Scientist: The target is a PqqD family protein from Brevundimonas sp., with this sequence: MSIGGTARLARGKDVMAAVLDDTVMLMSAESDGYYGLDGVARAVWDRLETPATFDEVHAHLVAMFEHDPEAIRADLIAFVEDASAEGVLDVA

The starting nanobody, numbered sequentially along its chain, is: QVQLVETGGGLVQPGGSLRLSCTASGFNVKFLTMTWYRQAPGKQRELVAVIEYFGSITNYTDSVRGRFTISRDNTKNMVYLQMNSLKPEDTAVYYCNVYGSDSWGQGTQVTVSS

Structure prediction before any mutation:
């Protein structure tokens, strides 16, 4: 399964967030779940302070991290799917 | 409140292989960076390997680079350490953890000896 590059990504609507050092702690009212984000996953969350397309987020990560762009793309797809399922992100 | 259970340790000969597993529960660590540490008798606990949720992003201490591979299965909330070309200096108790956490499991003993 692949998410199209023009898919619009945003933070989940009912997610409360608090920053603790290098980790963003999230609580979803929708899932009653608690999550922590760090590393590149945290960078995605930070970038989505304003909504963006998948391609925009991917380009942001490629510019920020010296890592294989194709590997980043594959991992970003998986992250968006998992985070959307947990209510952490919205995909349109 | 993260509970960590390490398994897969044992006694192997030099040059042998082992695969360690780590199960995390009690808190959703799905999106967090996970680590393997080890502690040999009389030594401080040292970082061995690191893996982000973005599982292609990994790092290793120099003494294991090229011999050990960290991986994760985020659907099962599992982290693995494949240890190849084992040496006597790899003998230690191995622990997994959330990066930066001060909460430790019991660990799993790895002994490399002829």
């Amino acid at each position: 399964m692949s998410i199209g590059g023009t898919a619009r990504l945003a933070r989940g609507k009912d997610v409360m967030a608090a920053v603790l050092d290098d980790t963003v702690m999230l609580m979803s009212a929708e899932s009653d779940g608690y999550y922590g984000l760090d590393g590149v996953a945290r960078a995605v969350w930070d970038r989505l302070e304003t909504p963006a397309t998948f391609d925009e987020v991917h380009a942001h990560l490629v510019a920020m991290f010296e890592h294989d762009p194709e590997a980043i793309r594959a991992d970003l797809i998986a992250f968006v799917e998992d985070a959307s399922a947990e209510g952490v992100l919205d995909v349109a | 409140q993260v509970q960590l259970v390490e398994t897969g340790g044992g006694l192997v000969q030099p040059g042998g292989s082992l695969r360690l597993s780590c199960t995390a529960s009690g808190f959703n660590v799905k999106f967090l960076t996970m680590t393997w540490y080890r502690q040999a008798p009389g030594k401080q606990r040292e970082l061995v390997a690191v893996i982000e949720y973005f599982g292609s992003i990994t790092n290793y201490t120099d003494s294991v680079r090229g011999r050990f591979t960290i991986s994760r299965d985020n659907t099962k909330n599992m982290v693995y350490l494949q240890m190849n070309s084992l040496k006597p200096e790899d003998t230690a108790v191995y622990y997994c953890n959330v990066y930066g956490s001060d909460s430790w499991g019991q660990g799993t003993q790895v002994t490399v000896s002829s």

Colleague: Every effect described here is computed from a predicted structure, and neither is measured.

Scientist: The first mutation is F27Y, in CDR1. The binder's F27 rests against target Y34. What does adding a hydroxyl do?

Colleague: It is predicted to be neutral, so the starting design remains the incumbent. The tyrosine only grazes Y34, which suggests that this contact matters little.

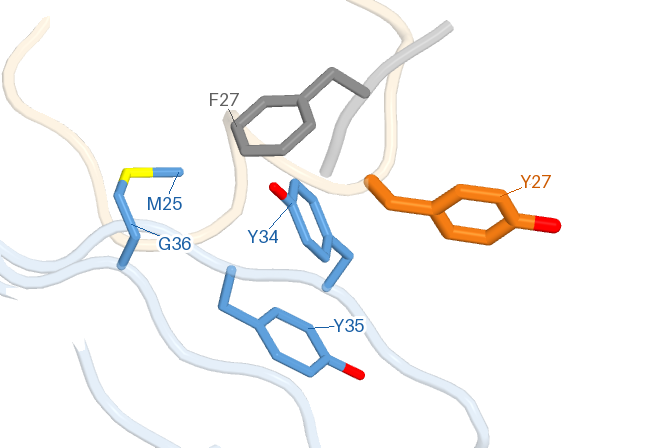
F27Y near target M25, Y34, Y35 and G36, with the old side chain gray, the new one orange and target residues blue. Throughout, dashed lines are the polar contacts of just the one model drawn; the text counts only contacts that most of the models share.

Scientist: And F27W, putting a larger ring in place of the one against Y34?

Colleague: That is also predicted to be neutral, and F27 stays. Tryptophan leans on target M25 instead, apparently an even trade.

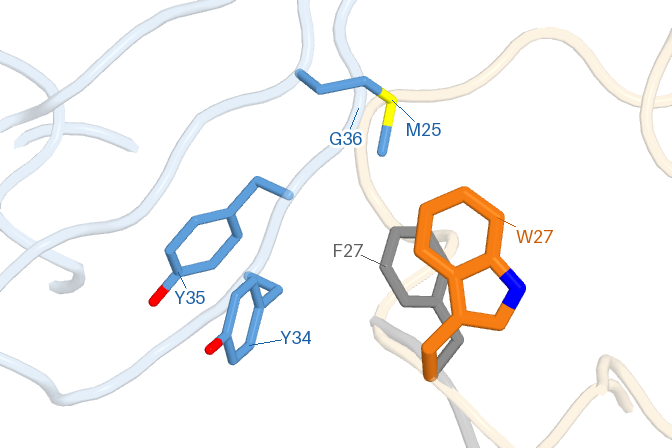
F27W with target M25, Y34, Y35 and G36.

Scientist: Next is Y53R, in CDR2. The tyrosine touches target A78, F79 and D82, hydrogen-bonding to D82 and the A78 backbone.

Colleague: This is predicted to be beneficial, and the mutant becomes the incumbent. Arginine keeps the A78 hydrogen bond, lies against target A41 and F79, and forms a salt bridge with D82. Pairing with that acidic helix residue probably outweighs the loss of binder E52's contact with target G39.

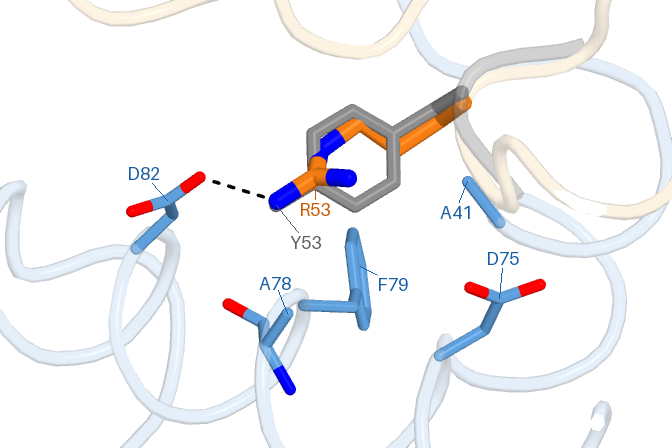
Y53R with target A41, A78, F79 and D82.

Scientist: What about F31L? In CDR1, F31 sits among target Y35, L37, F79, D82 and A83.

Colleague: The mutation is predicted to be strongly deleterious and is dropped. The binder has no reliable placement, so its contacts cannot be read. Leucine may be too small to fill the ring's space.

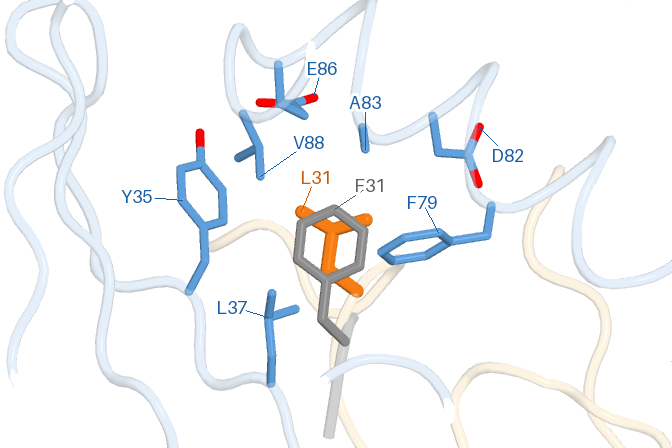
F31L with target Y35, L37, F79, D82 and A83.

Scientist: How does F31I fare in that same pocket?

Colleague: Isoleucine, too, is predicted to be strongly deleterious, and the binding geometry is again uncertain. Hydrophobicity alone seems insufficient, so F31 stays.

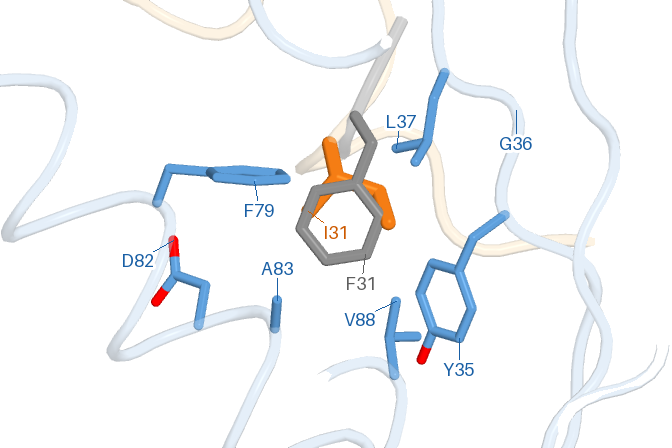
F31I with target Y35, L37, F79, D82 and A83.

Scientist: E52S shortens a CDR2 glutamate that hydrogen-bonds to the backbone of target V40. What follows?

Colleague: A strongly deleterious effect is predicted, and E52 is kept. Serine makes no lasting contact, probably because it cannot reach. Binder G55 and S56 also lose backbone hydrogen bonds to target D75 and H67, respectively, and binder I57 leaves V40. Despite new CDR1 contacts with target Y34 and G36, the glutamate seems needed to seat CDR2.

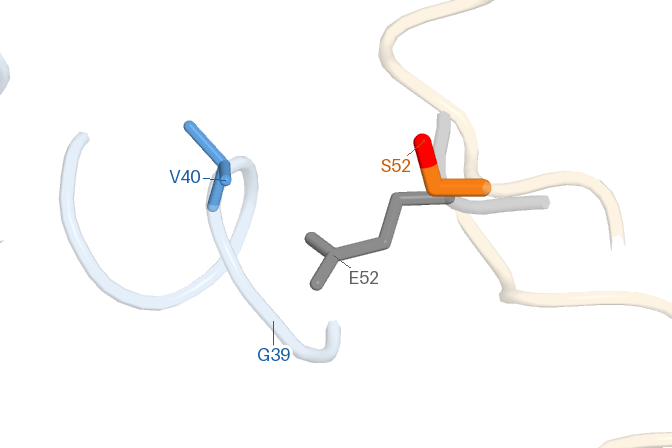
E52S with target G39 and V40.

Scientist: F31R puts a charge where the ring meets target L37, F79 and D82. What happens?

Colleague: It is predicted to be strongly deleterious, leaving the incumbent unchanged. No trustworthy arrangement emerges. Even with D82 nearby, burying a charge in this largely nonpolar pocket is probably costly.

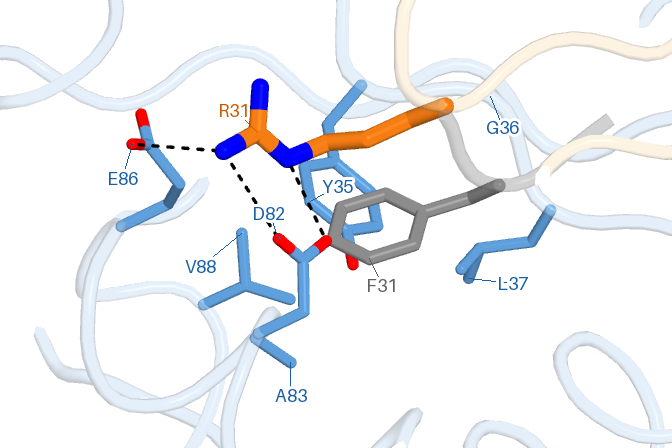
F31R with target Y35, L37, D82 and E86.

Scientist: Next door, binder L32 lies across target G36, L37 and D38. What does L32V do?

Colleague: Though conservative, it is predicted to be strongly deleterious and is discarded. Valine retains G36 and D38 but loses L37. Binder N28 gains a backbone hydrogen bond to target Y34, while binder G55 and S56 each lose one. The shorter, branched side chain may shift how the whole binder sits.

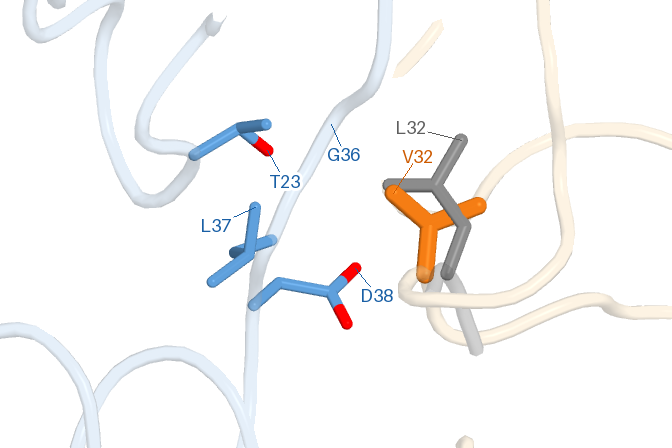
L32V with target T23, G36, L37 and D38.

Scientist: And L32E, against the same stretch from G36 to D38?

Colleague: The prediction is strongly deleterious again, so L32 stays. There is no dependable pose to inspect, but glutamate plausibly sacrifices nonpolar packing and repels target D38.

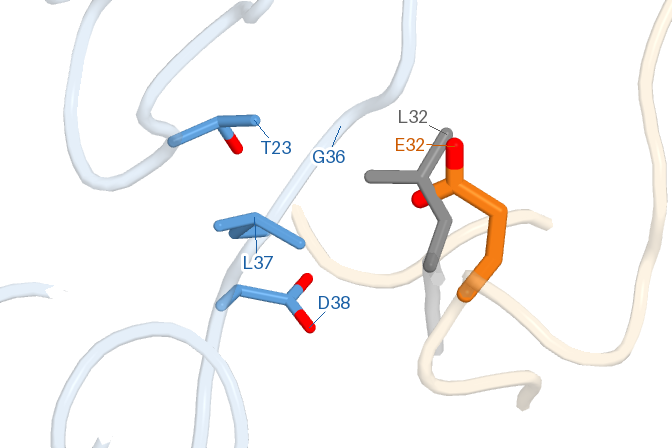
L32E with target T23, G36, L37 and D38.

Scientist: In CDR3, Y99 has no persistent contact with the target. What about Y99E?

Colleague: It is predicted to be neutral and is not carried forward. Glutamate finds no steady partner either, which probably explains the indifference.

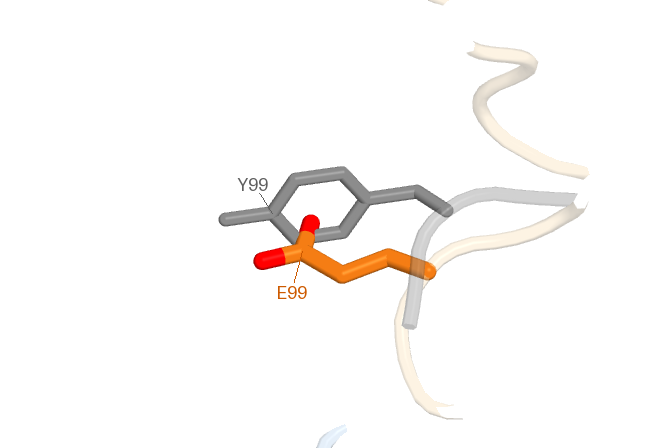
Y99E, with no target residue close enough to be drawn.

Scientist: G100N adds a side chain at the next CDR3 position, which also lacks a steady contact.

Colleague: Neutral is the prediction here too, and the incumbent stands. Asparagine does not consistently engage the target, so this part of CDR3 appears peripheral.

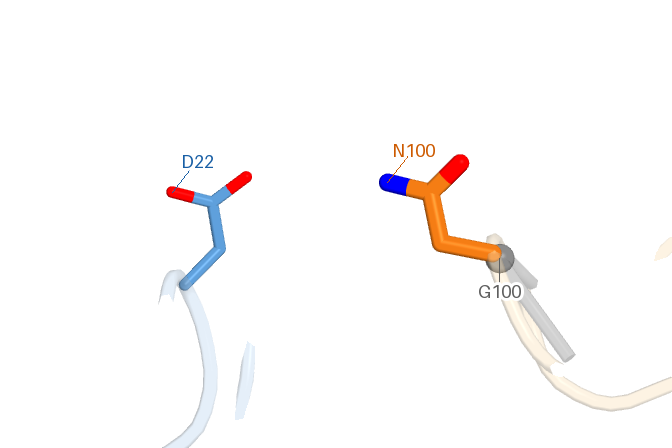
G100N with target D22.

Scientist: Back in CDR2, F54 nestles among target V40, V44, L61, D75, L76 and F79. How does F54M compare?

Colleague: Methionine is predicted to be strongly deleterious, so F54 remains. It holds V40, D75, L76 and F79 but misses V44 and L61, and binder G55 loses its hydrogen bond to D75. A slim, flexible chain probably fills this pocket between helices less well than a ring.

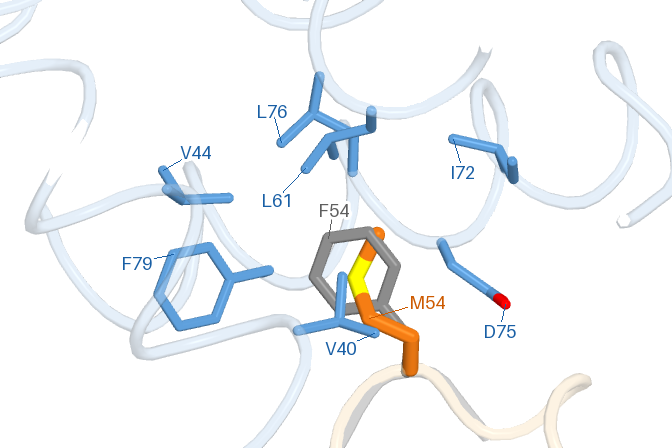
F54M with target V40, V44, L61, L76 and F79.

Scientist: Further along CDR2, I57 touches target V40 and H67. What does I57F bring?

Colleague: It is predicted to be beneficial and joins Y53R in the incumbent. Phenylalanine keeps both partners and adds target F65 and I72, so covering more nonpolar surface is the likely reason. Elsewhere, binder F31 gains target E86, binder F54 takes over target A41 from R53, and binder L32 loses target D38.

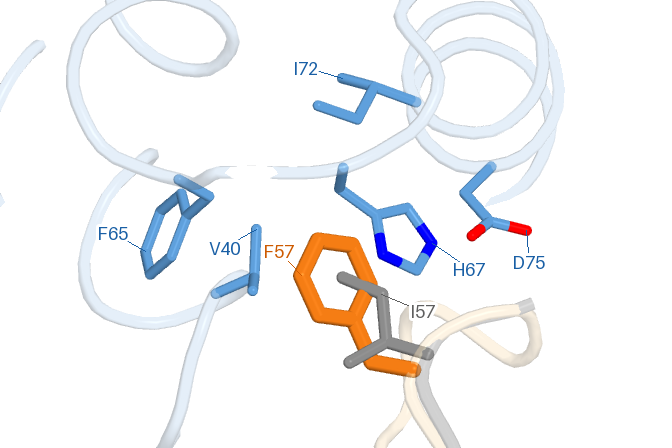
I57F with target V40, F65, H67 and I72.

Scientist: K30I replaces a CDR1 lysine that forms a salt bridge with target E86. What is the effect?

Colleague: The mutation is predicted to be beneficial, making this mutant the incumbent. Isoleucine gives up the salt bridge and settles against target Y35 and D82. Binder L32 regains D38, and binder R53 adds packing with A41 and D82. Salt bridges exposed to water often contribute little, so closer packing may be worth more here.

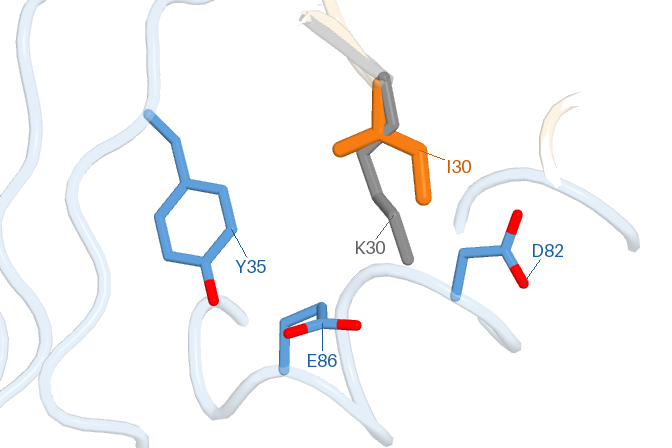
K30I with target Y35, D82 and E86.

Scientist: In CDR2, S56 hydrogen-bonds to target H67 and D75 through both backbone and side chain. What about S56Y?

Colleague: That is predicted to be strongly deleterious and is set aside. Tyrosine holds no stable contact, binder E52 loses its bond to target V40, and contacts shift around binder N28, I30 and R53. The ring probably cannot fit where serine does.

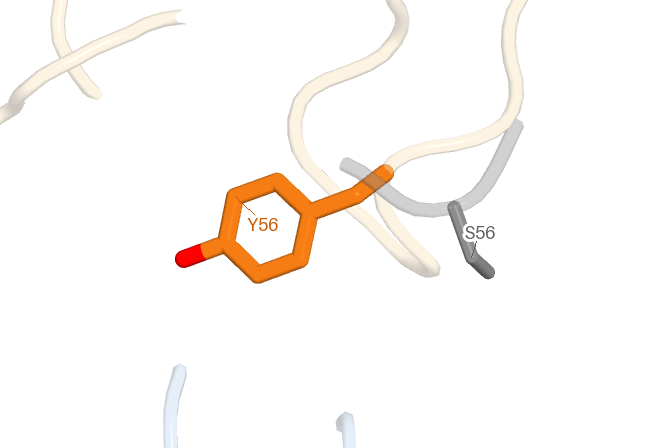
S56Y, with the old binder laid onto the new pose and no target residue close enough to be drawn.

Scientist: S56R swaps that serine, bonded to H67 and D75, for a positive residue. How does it fare?

Colleague: Arginine is likewise predicted to be strongly deleterious, so S56 stays. It merely brushes D75. Binder N28 gains a backbone bond to target Y34, but E52 again loses V40, and binder F27 leaves target M25 and Y35. Opposite charge apparently cannot replace a compact hydrogen-bond network.

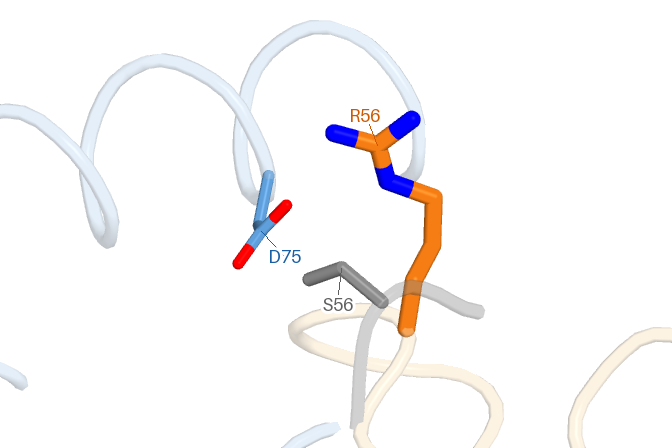
S56R with target D75, the old binder laid onto the new pose.

Scientist: F31H changes the ring that now contacts target Y35, L37, F79, D82, A83 and E86. What results?

Colleague: It is predicted to be strongly deleterious, and the incumbent holds. Histidine keeps Y35, L37, F79 and E86, even hydrogen-bonding to E86, but loses D82 and A83. Binder I30 and R53 also stop packing against D82. Together with the leucine, isoleucine and arginine mutants, this suggests that the pocket needs a large, flat, nonpolar side chain.

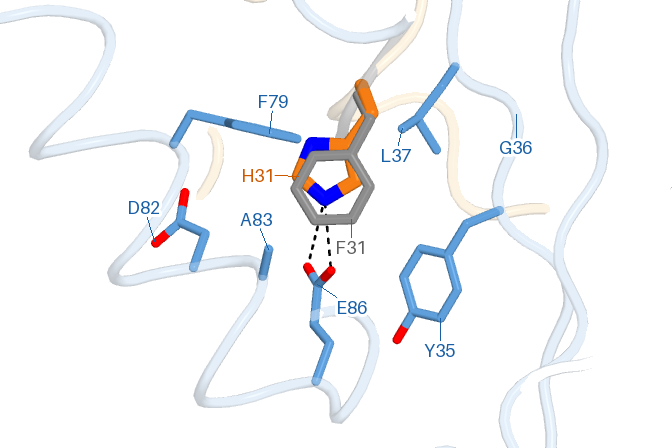
F31H with target Y35, L37, F79, D82, A83 and E86.

Scientist: Which design is best overall?

Colleague: The one carrying Y53R, I57F and K30I, a combination predicted to be strongly beneficial relative to the start, with a confidently modelled interface. Its sequence is: QVQLVETGGGLVQPGGSLRLSCTASGFNVIFLTMTWYRQAPGKQRELVAVIERFGSFTNYTDSVRGRFTISRDNTKNMVYLQMNSLKPEDTAVYYCNVYGSDSWGQGTQVTVSS

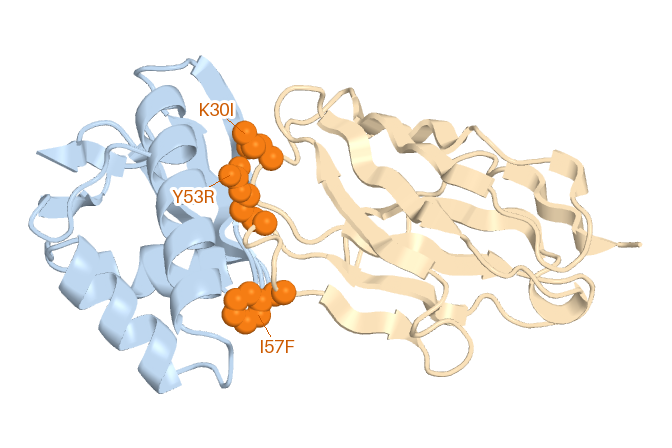
The final complex, with the target pale blue, the binder pale orange and side chains that differ from the start as orange spheres.

Scientist: What does this target want from a binder?

Colleague: The predictions favor an interface carried by CDR1 and CDR2. On the binder, that means phenylalanines at 31 and 54 to fill largely nonpolar pockets, leucine at 32 against target L37, glutamate at 52 to reach the target's V40 backbone, and a small serine at 56 to bond with target H67 and D75. They also favor arginine at 53 opposite target D82, an aromatic ring at 57 reaching target F65 and I72, and nonpolar isoleucine at 30 beside target Y35.

The aromatic swaps at binder position 27 and the mutations at 99 and 100 make little predicted difference. What the predictions advise against is replacing the ring at 31 or 54 with something smaller or more flexible, shortening 32 or 52, putting charge at 31 or 32, and adding bulk at 56.